Mutating a nanobody against the mRNA interferase RelE/StbE

The target was RelE/StbE from Bacillota, possibly a single domain of it: MKKTHKIIIEKKAAKFLASQPPEQQKRLARAISQLPEGNVIPLKGYKSLYRLRVGDYRIIFTIKENELLILVLSIGNRGDVYKKL

The starting binder was a nanobody (VHH) of 115 residues: QVQLQESGGGLVQAGGSLRLSCAVSGIDFPSAWFYWYRQAPGKQRELVAIILPGGRALYADSAKGRFTISRDNTKNTVYLQMDNLKPEDTAVYYCNAVSDLGGYWGQGTQVTVSS

Computed backbone of the complex, before any changes:
């Protein structure tokens, strides 16, 4: 039986998403809606942080399993997403 | 032509609930993407929630656990159920549609939450 996580986009990530062109907003929102599936790796040096790659975009998120919750912390391009952590 | 009409706003005491509606015409509703935004006086407009074709919802942190976005393809209507309202939720709420042809906005509905 698979459980479905509730997905919350934190304020900074939501602001970035809203600033993107409409086609990129759809692309990012679709990829986020499929989490934790996708091109995902754990971030080294961090417990519970993960990165989802969507083309040139990177999405940093965490999973709170005891709440069945995914929290999207940051969205940005490649190296820029790490500067905002 | 595309039209989005918000309704359901008003004055409510803190802790109360409201359901906003966005009636949509002029686009292929089942395939369109819908957003709720809000703008408080003196603040930038901020995302509240997204509903994808097929009904999957994404929420901004400010809406966590209190708001629910939904869609009804038979009525061409998008909803925002707002529970446990707080004075900081006071804003004009806007419905936004994104289609292959671009983005479309409603004129907004005022939500005022008194303490």
């Amino acid at each position: 039986m698979k459980k479905t996580h509730k997905i919350i986009i934190e304020k900074k990530a939501a602001k970035f998403l809203a600033s993107q062109p409409p086609e990129q907003q759809k692309r990012l929102a679709r990829a986020i809606s499929q989490l934790p599936e996708g091109n995902v790796i754990p971030l080294k040096g961090y417990k519970s942080l993960y990165r989802l790659r969507v083309g040139d975009y990177r999405i940093i998120f965490t999973i709170k399993e005891n709440e069945l919750l995914i929290l999207v912390l940051s969205i940005g391009n490649r190296g820029d997403v790490y500067k905002k952590l | 032509q595309v039209q989005l009409q918000e309704s359901g706003g008003g004055l409510v005491q803190a802790g109360g609930s409201l359901r906003l509606s966005c009636a949509v015409s002029g686009i292929d509703f089942p395939s369109a993407w819908f957003y709720w935004y809000r703008q408080a006086p003196g603040k930038q407009r901020e995302l509240v929630a997204i509903i994808l074709p097929g009904g999957r919802a994404l929420y901004a942190d400010s809406a966590k656990g209190r708001f629910t976005i939904s869609r009804d393809n038979t009525k061409n209507t998008v909803y925002l159920q707002m529970d446990n309202l707080k004075p900081e939720d006071t804003a004009v709420y806007y419905c936004n549609a994104v289609s292959d042809l671009g983005g479309y906005w409603g004129q907004g509905t005022q939500v005022t939450v008194s303490s």

Residues are numbered sequentially along each chain, without an antibody numbering scheme. The site combined a strand of the target, Ile7 to Ile9, with helical surface that included Ala14, Ala18, Lys26, Ala29, Arg30 and Ser33. The binder's CDR2 ran alongside the strand, CDR1 and CDR3 met the area around the target's Lys26, and framework residues added further contacts.

All structures, and all verdicts on binding, came from computation rather than experiment. Each mutant was made from the incumbent, the best design up to that point, and compared with it.

The first mutant had valine in place of Leu58 and phenylalanine in place of Tyr59, both in CDR2. Leu58 had rested against the target's Ile7, Ile9, Ala29, Ile32 and Ser33, while Tyr59 formed backbone-to-backbone hydrogen bonds with Ile7 and Ile9. Predicted binding was reduced, and no reliable bound structure emerged. The shorter valine may have underfilled the hydrophobic patch, though the two mutations could not be separated.

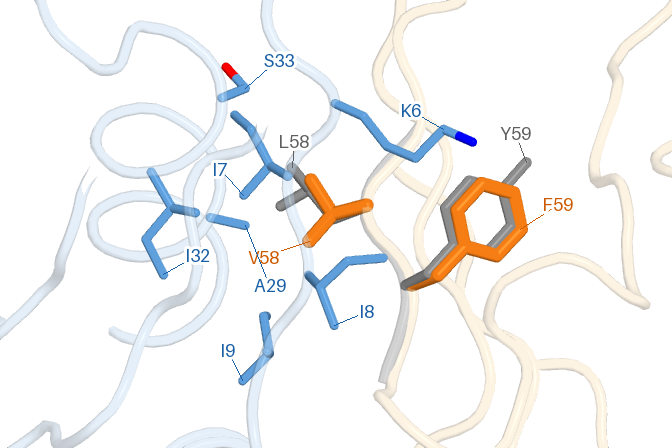
Valine in place of Leu58 and phenylalanine in place of Tyr59 near the target's Ile7, Ile9 and Ile32, with old side chains gray, new ones orange and target residues blue. Dashes in these pictures mark polar contacts in a single prediction; the text follows the consensus of the predictions, so the two can differ.

Next came tryptophan in place of Tyr35 in CDR1, with leucine in place of Arg56 in CDR2. Tyr35 had only grazed the target's Gln25 and Lys26, whereas Arg56 lay against Ile7 and hydrogen-bonded to the backbone of His5 and Ser33. This mutant was expected to be a weaker binder, and its placement was uncertain. Leucine's side chain cannot donate hydrogen bonds, but the bulky tryptophan may also have mattered.

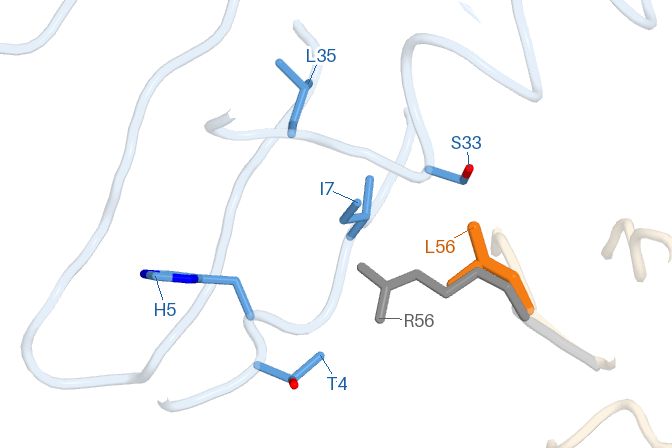
Leucine in place of Arg56, overlaid on the incumbent, near the target's His5, Ile7 and Ser33.

The same positions then received phenylalanine in place of Tyr35 and histidine in place of Arg56. Predicted binding fell, again without a dependable model. Histidine can form hydrogen bonds but may have been too short to reach the target's backbone; the lost tyrosine hydroxyl was another candidate.

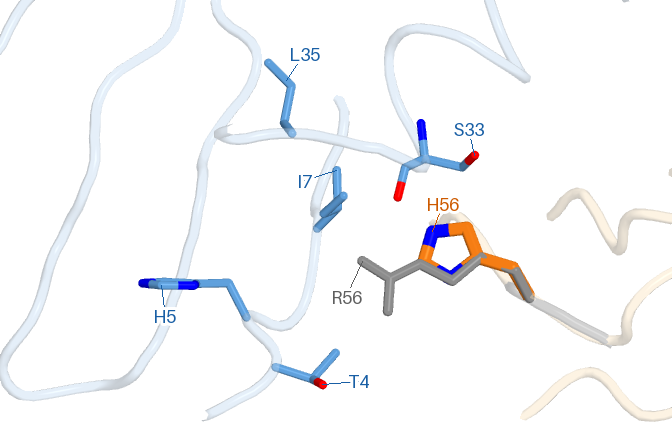
Histidine in place of Arg56, overlaid on the incumbent, near the target's His5, Ile7 and Ser33.

Phenylalanine in place of Arg56 was then tried alone. The mutant was expected to bind more weakly and could not be placed with confidence. A hydrophobic ring apparently was no substitute for arginine's long reach and hydrogen bonds.

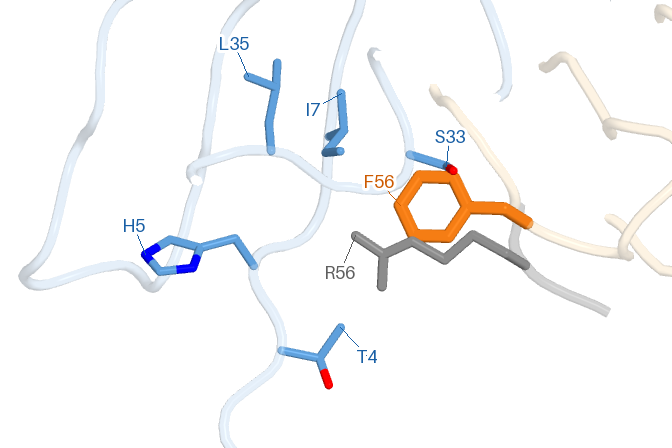
Phenylalanine in place of Arg56, near the target's His5, Ile7 and Ser33.

In CDR1, glycine was put in place of Trp33, which had lain across the target's Lys26, Ala29 and Arg30. Predicted binding was reduced, and the complex became uncertain. Glycine probably gave up those contacts while offering nothing in return.

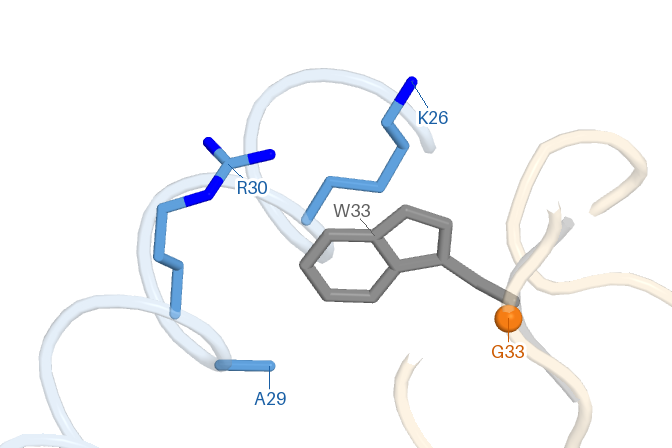
Glycine in place of Trp33, overlaid on the incumbent, near the target's Lys26, Ala29 and Arg30.

Another mutant had phenylalanine in place of Leu58, the residue on the hydrophobic patch between the target's strand and helix. It was expected to be a weaker binder, with no trustworthy pose. The rigid ring may have been too large for the space.

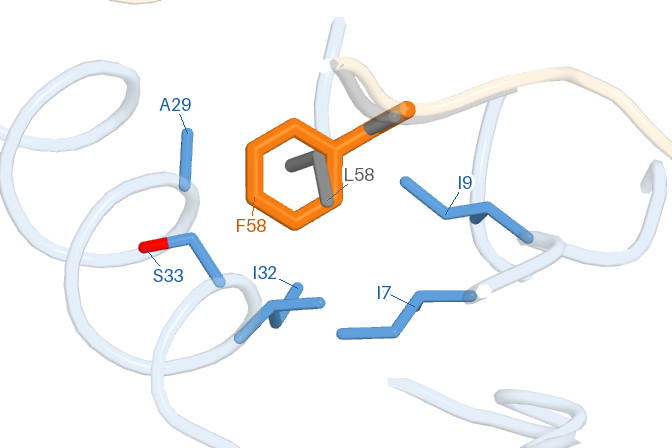
Phenylalanine in place of Leu58, overlaid on the incumbent, near the target's Ile7, Ile9 and Ile32.

Aspartate in place of Tyr35 introduced a negative charge at a position that had brushed the target's Gln25 and Lys26. Predicted binding declined, and no clear arrangement was found. The nearby lysine apparently did not compensate for the loss of the tyrosine.

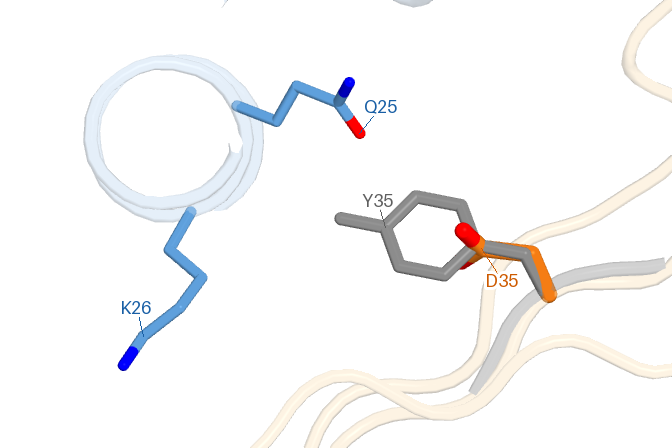
Aspartate in place of Tyr35, overlaid on the incumbent, near the target's Gln25 and Lys26.

Isoleucine in place of Leu52 in CDR2 was combined with isoleucine in place of Asp100 in CDR3. Leu52 had made marginal contact with the target's Ala29, Arg30 and Ser33, and Asp100 a salt bridge with Lys26. The pair reduced predicted binding and left the pose in doubt. Losing the salt bridge was a plausible cause, though this mutant could not establish it.

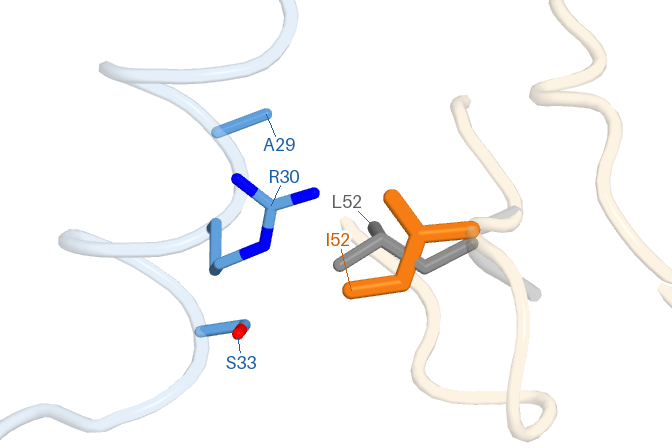
Isoleucine in place of Leu52, overlaid on the incumbent, near the target's Ala29, Arg30 and Ser33.

The following mutant carried tryptophan in place of Leu52, at the edge of the target's helix, and threonine in place of Tyr59, along its strand. A weaker binder was expected, and the modelled complex was unreliable. Tryptophan may have crowded the helix, but either mutation could have been responsible.

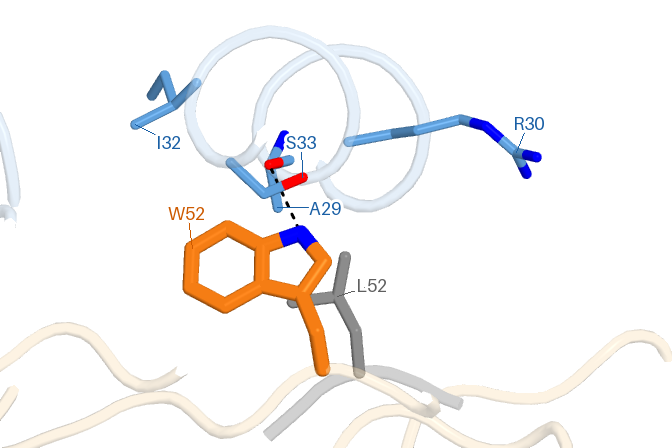
Tryptophan in place of Leu52, near the target's Ala29, Arg30 and Ser33.

Leucine in place of Tyr35 set an aliphatic side chain near the target's Gln25 and Lys26. Predicted binding was reduced, with no convincing pose. Tyrosine's light contacts did not explain this sensitivity; perhaps it supported neighboring binder residues.

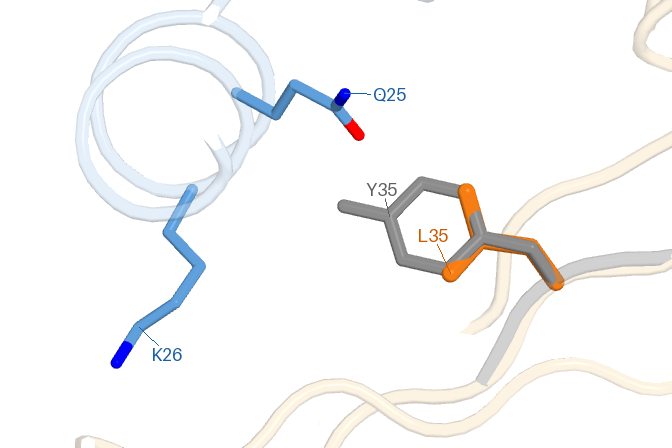
Leucine in place of Tyr35, overlaid on the incumbent, near the target's Gln25 and Lys26.

Tyrosine in place of Leu58 brought a hydroxyl-bearing ring to the patch around the target's Ile7, Ile9 and Ile32. The mutant was expected to bind more weakly, and its position was unresolved. Like phenylalanine, it suggested that an aromatic ring fitted poorly here.

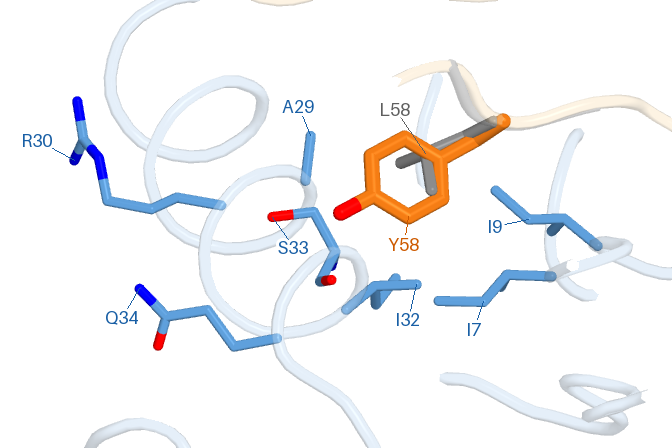
Tyrosine in place of Leu58, overlaid on the incumbent, near the target's Ile7, Ile9 and Ile32.

Leucine in place of the strand-pairing Tyr59 came with tryptophan in place of Val98, a CDR3 residue that had touched the target's Pro22 and Lys26. Predicted binding dropped, without a credible complex. Tryptophan may have been too bulky, although its effect was not isolated.

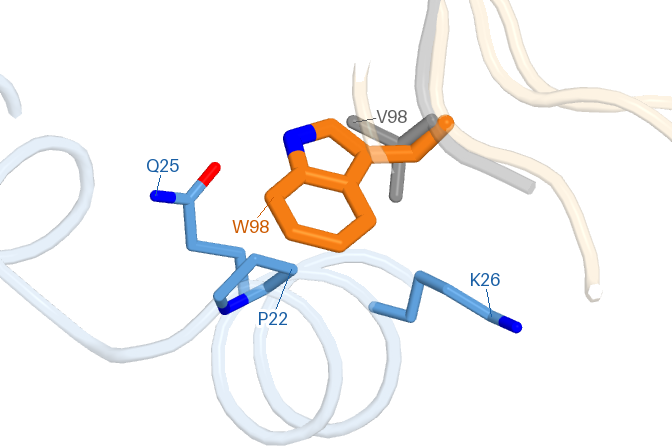
Tryptophan in place of Val98, overlaid on the incumbent, near the target's Pro22, Gln25 and Lys26.

Isoleucine in place of Asp100, the partner of the target's Lys26, was then tested alone. This mutant was expected to be a weaker binder and gave no secure pose. The result supported a role for the salt bridge, which isoleucine cannot form.

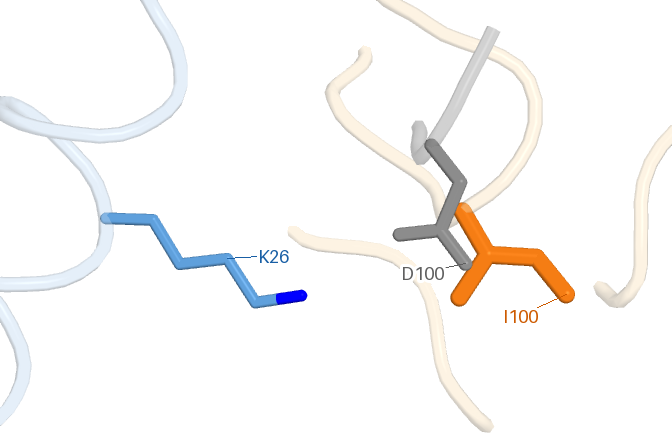
Isoleucine in place of Asp100, near the target's Lys26.

Proline was put in place of Leu52, which had skimmed the target's Ala29, Arg30 and Ser33. Predicted binding was improved, and this mutant became the incumbent. Pro52 itself only brushed Ser33. Elsewhere, the binder's Ile50 gained contact with the target's Ala29 and its Arg56 a hydrogen bond to the backbone of the target's Leu35, while the binder's Leu47 left the target's Ala14. Proline restricts the backbone, so it may have held CDR2 in a shape that seated its neighbors better.

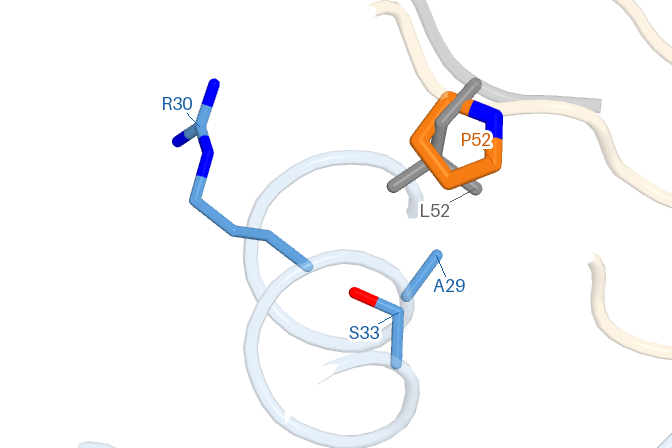
Proline in place of Leu52, near the target's Ala29, Arg30 and Ser33.

With Pro52 retained, the next mutant had isoleucine in place of Leu58, on the hydrophobic patch, and valine in place of Tyr59, on the paired strand. It was expected to be a much stronger binder and became the incumbent. Both positions kept the same target partners. The binder's Leu47 regained the target's Ala14, its Val98 lost Lys26, and its Asp61 came close to the like-charged Glu10.

These contacts did not explain so large a gain. Both new residues are beta-branched and favor extended backbone, which may have steadied the strand pairing. Branching was no guarantee, however, since Val58 and Thr59 had each appeared in double mutants with reduced predicted binding. Neither mutation could be credited alone.

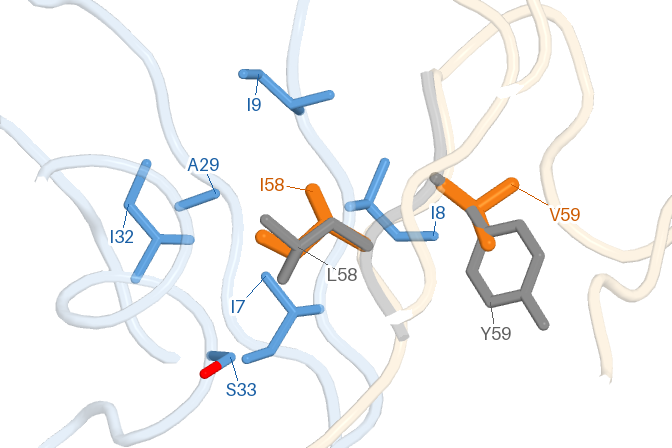
Isoleucine in place of Leu58 and valine in place of Tyr59, near the target's Ile7, Ile9 and Ile32.

Proline in place of Val59 altered the residue whose backbone bonded to the target's Ile7 and Ile9. Predicted binding was greatly reduced, so valine stayed. The bond to Ile9 survived but that to Ile7 disappeared, as would be expected from proline's lack of an amide hydrogen. The binder's Ile58 and Lys64 also lost the target's Ala29 and Ile8, respectively, and contacts gained by its Asp61 with Glu10 and its Val98 with Lys26 did not compensate.

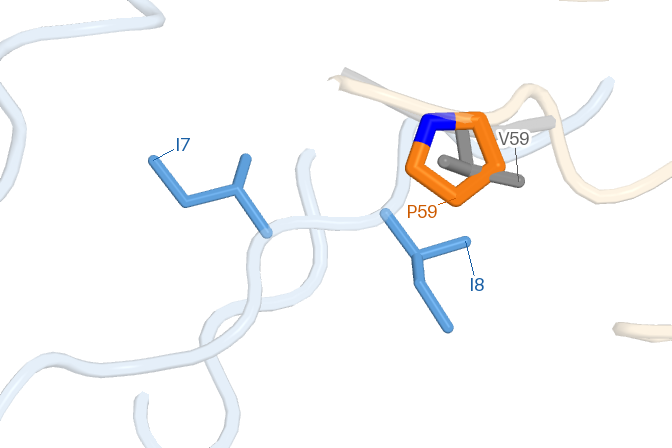
Proline in place of Val59, near the target's Ile7 and Ile8.

Histidine was tried in place of Ile50, the CDR2 residue resting on the target's Ala29. A far weaker binder was expected, and no reliable complex was obtained. A polar ring probably suited this small nonpolar surface poorly.

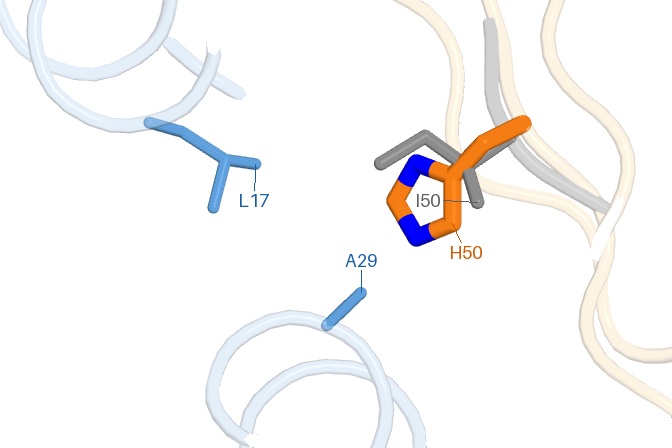
Histidine in place of Ile50, overlaid on the incumbent, near the target's Leu17 and Ala29.

Aspartate in place of Trp33 put an acid where the ring had covered the target's Lys26, Ala29 and Arg30. Predicted binding was improved, and the mutation was kept. Asp33 gave up Ala29 but still touched Lys26 and Arg30, forming a salt bridge with the latter. The binder's Ser31 gained a backbone hydrogen bond to Arg30, its Pro53 settled against that same residue, and its Arg56 added a backbone hydrogen bond to the target's Ser33. Unlike glycine, aspartate offered a complementary charge, which likely outweighed the lost bulk.

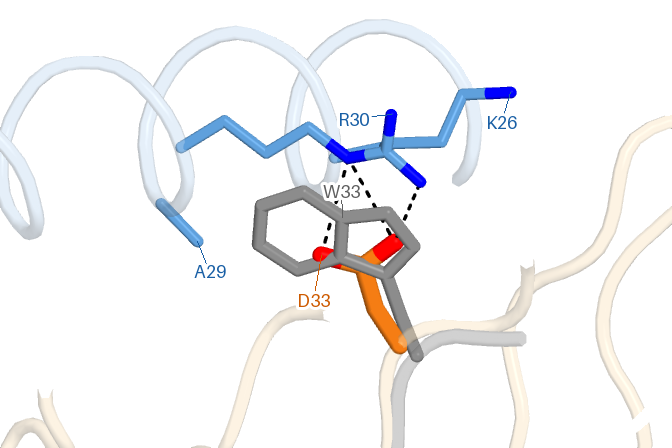
Aspartate in place of Trp33, near the target's Lys26, Ala29 and Arg30.

This mutant, carrying Asp33, Pro52, Ile58 and Val59, was the best overall. Its interface was modelled with confidence, and it was expected to be a much stronger binder than the starting design.

Its sequence was: QVQLQESGGGLVQAGGSLRLSCAVSGIDFPSADFYWYRQAPGKQRELVAIIPPGGRAIVADSAKGRFTISRDNTKNTVYLQMDNLKPEDTAVYYCNAVSDLGGYWGQGTQVTVSS

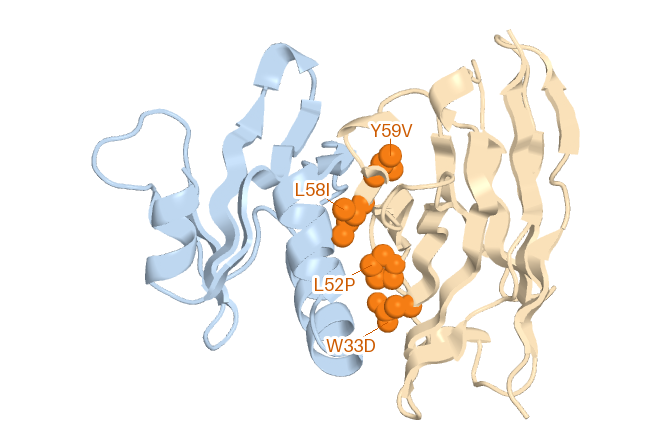
The final complex, with the target pale blue, the binder pale orange and side chains that differ from the start as orange spheres.

Against this target, the predictions favored a binder that paired its backbone with the target's Ile7 and Ile9 through position 59 and filled the adjacent hydrophobic patch from position 58, best achieved with Ile58 and Val59 together. They favored acidic side chains at binder positions 33 and 100, facing the target's Arg30 and Lys26. They also favored Arg56 for reaching the target's backbone, nonpolar Ile50 against the target's Ala29, proline at 52 and retention of Tyr35. They disfavored aromatic rings at 58, proline at 59, histidine at 50, glycine at 33, and hydrophobic replacements for Arg56 or Asp100.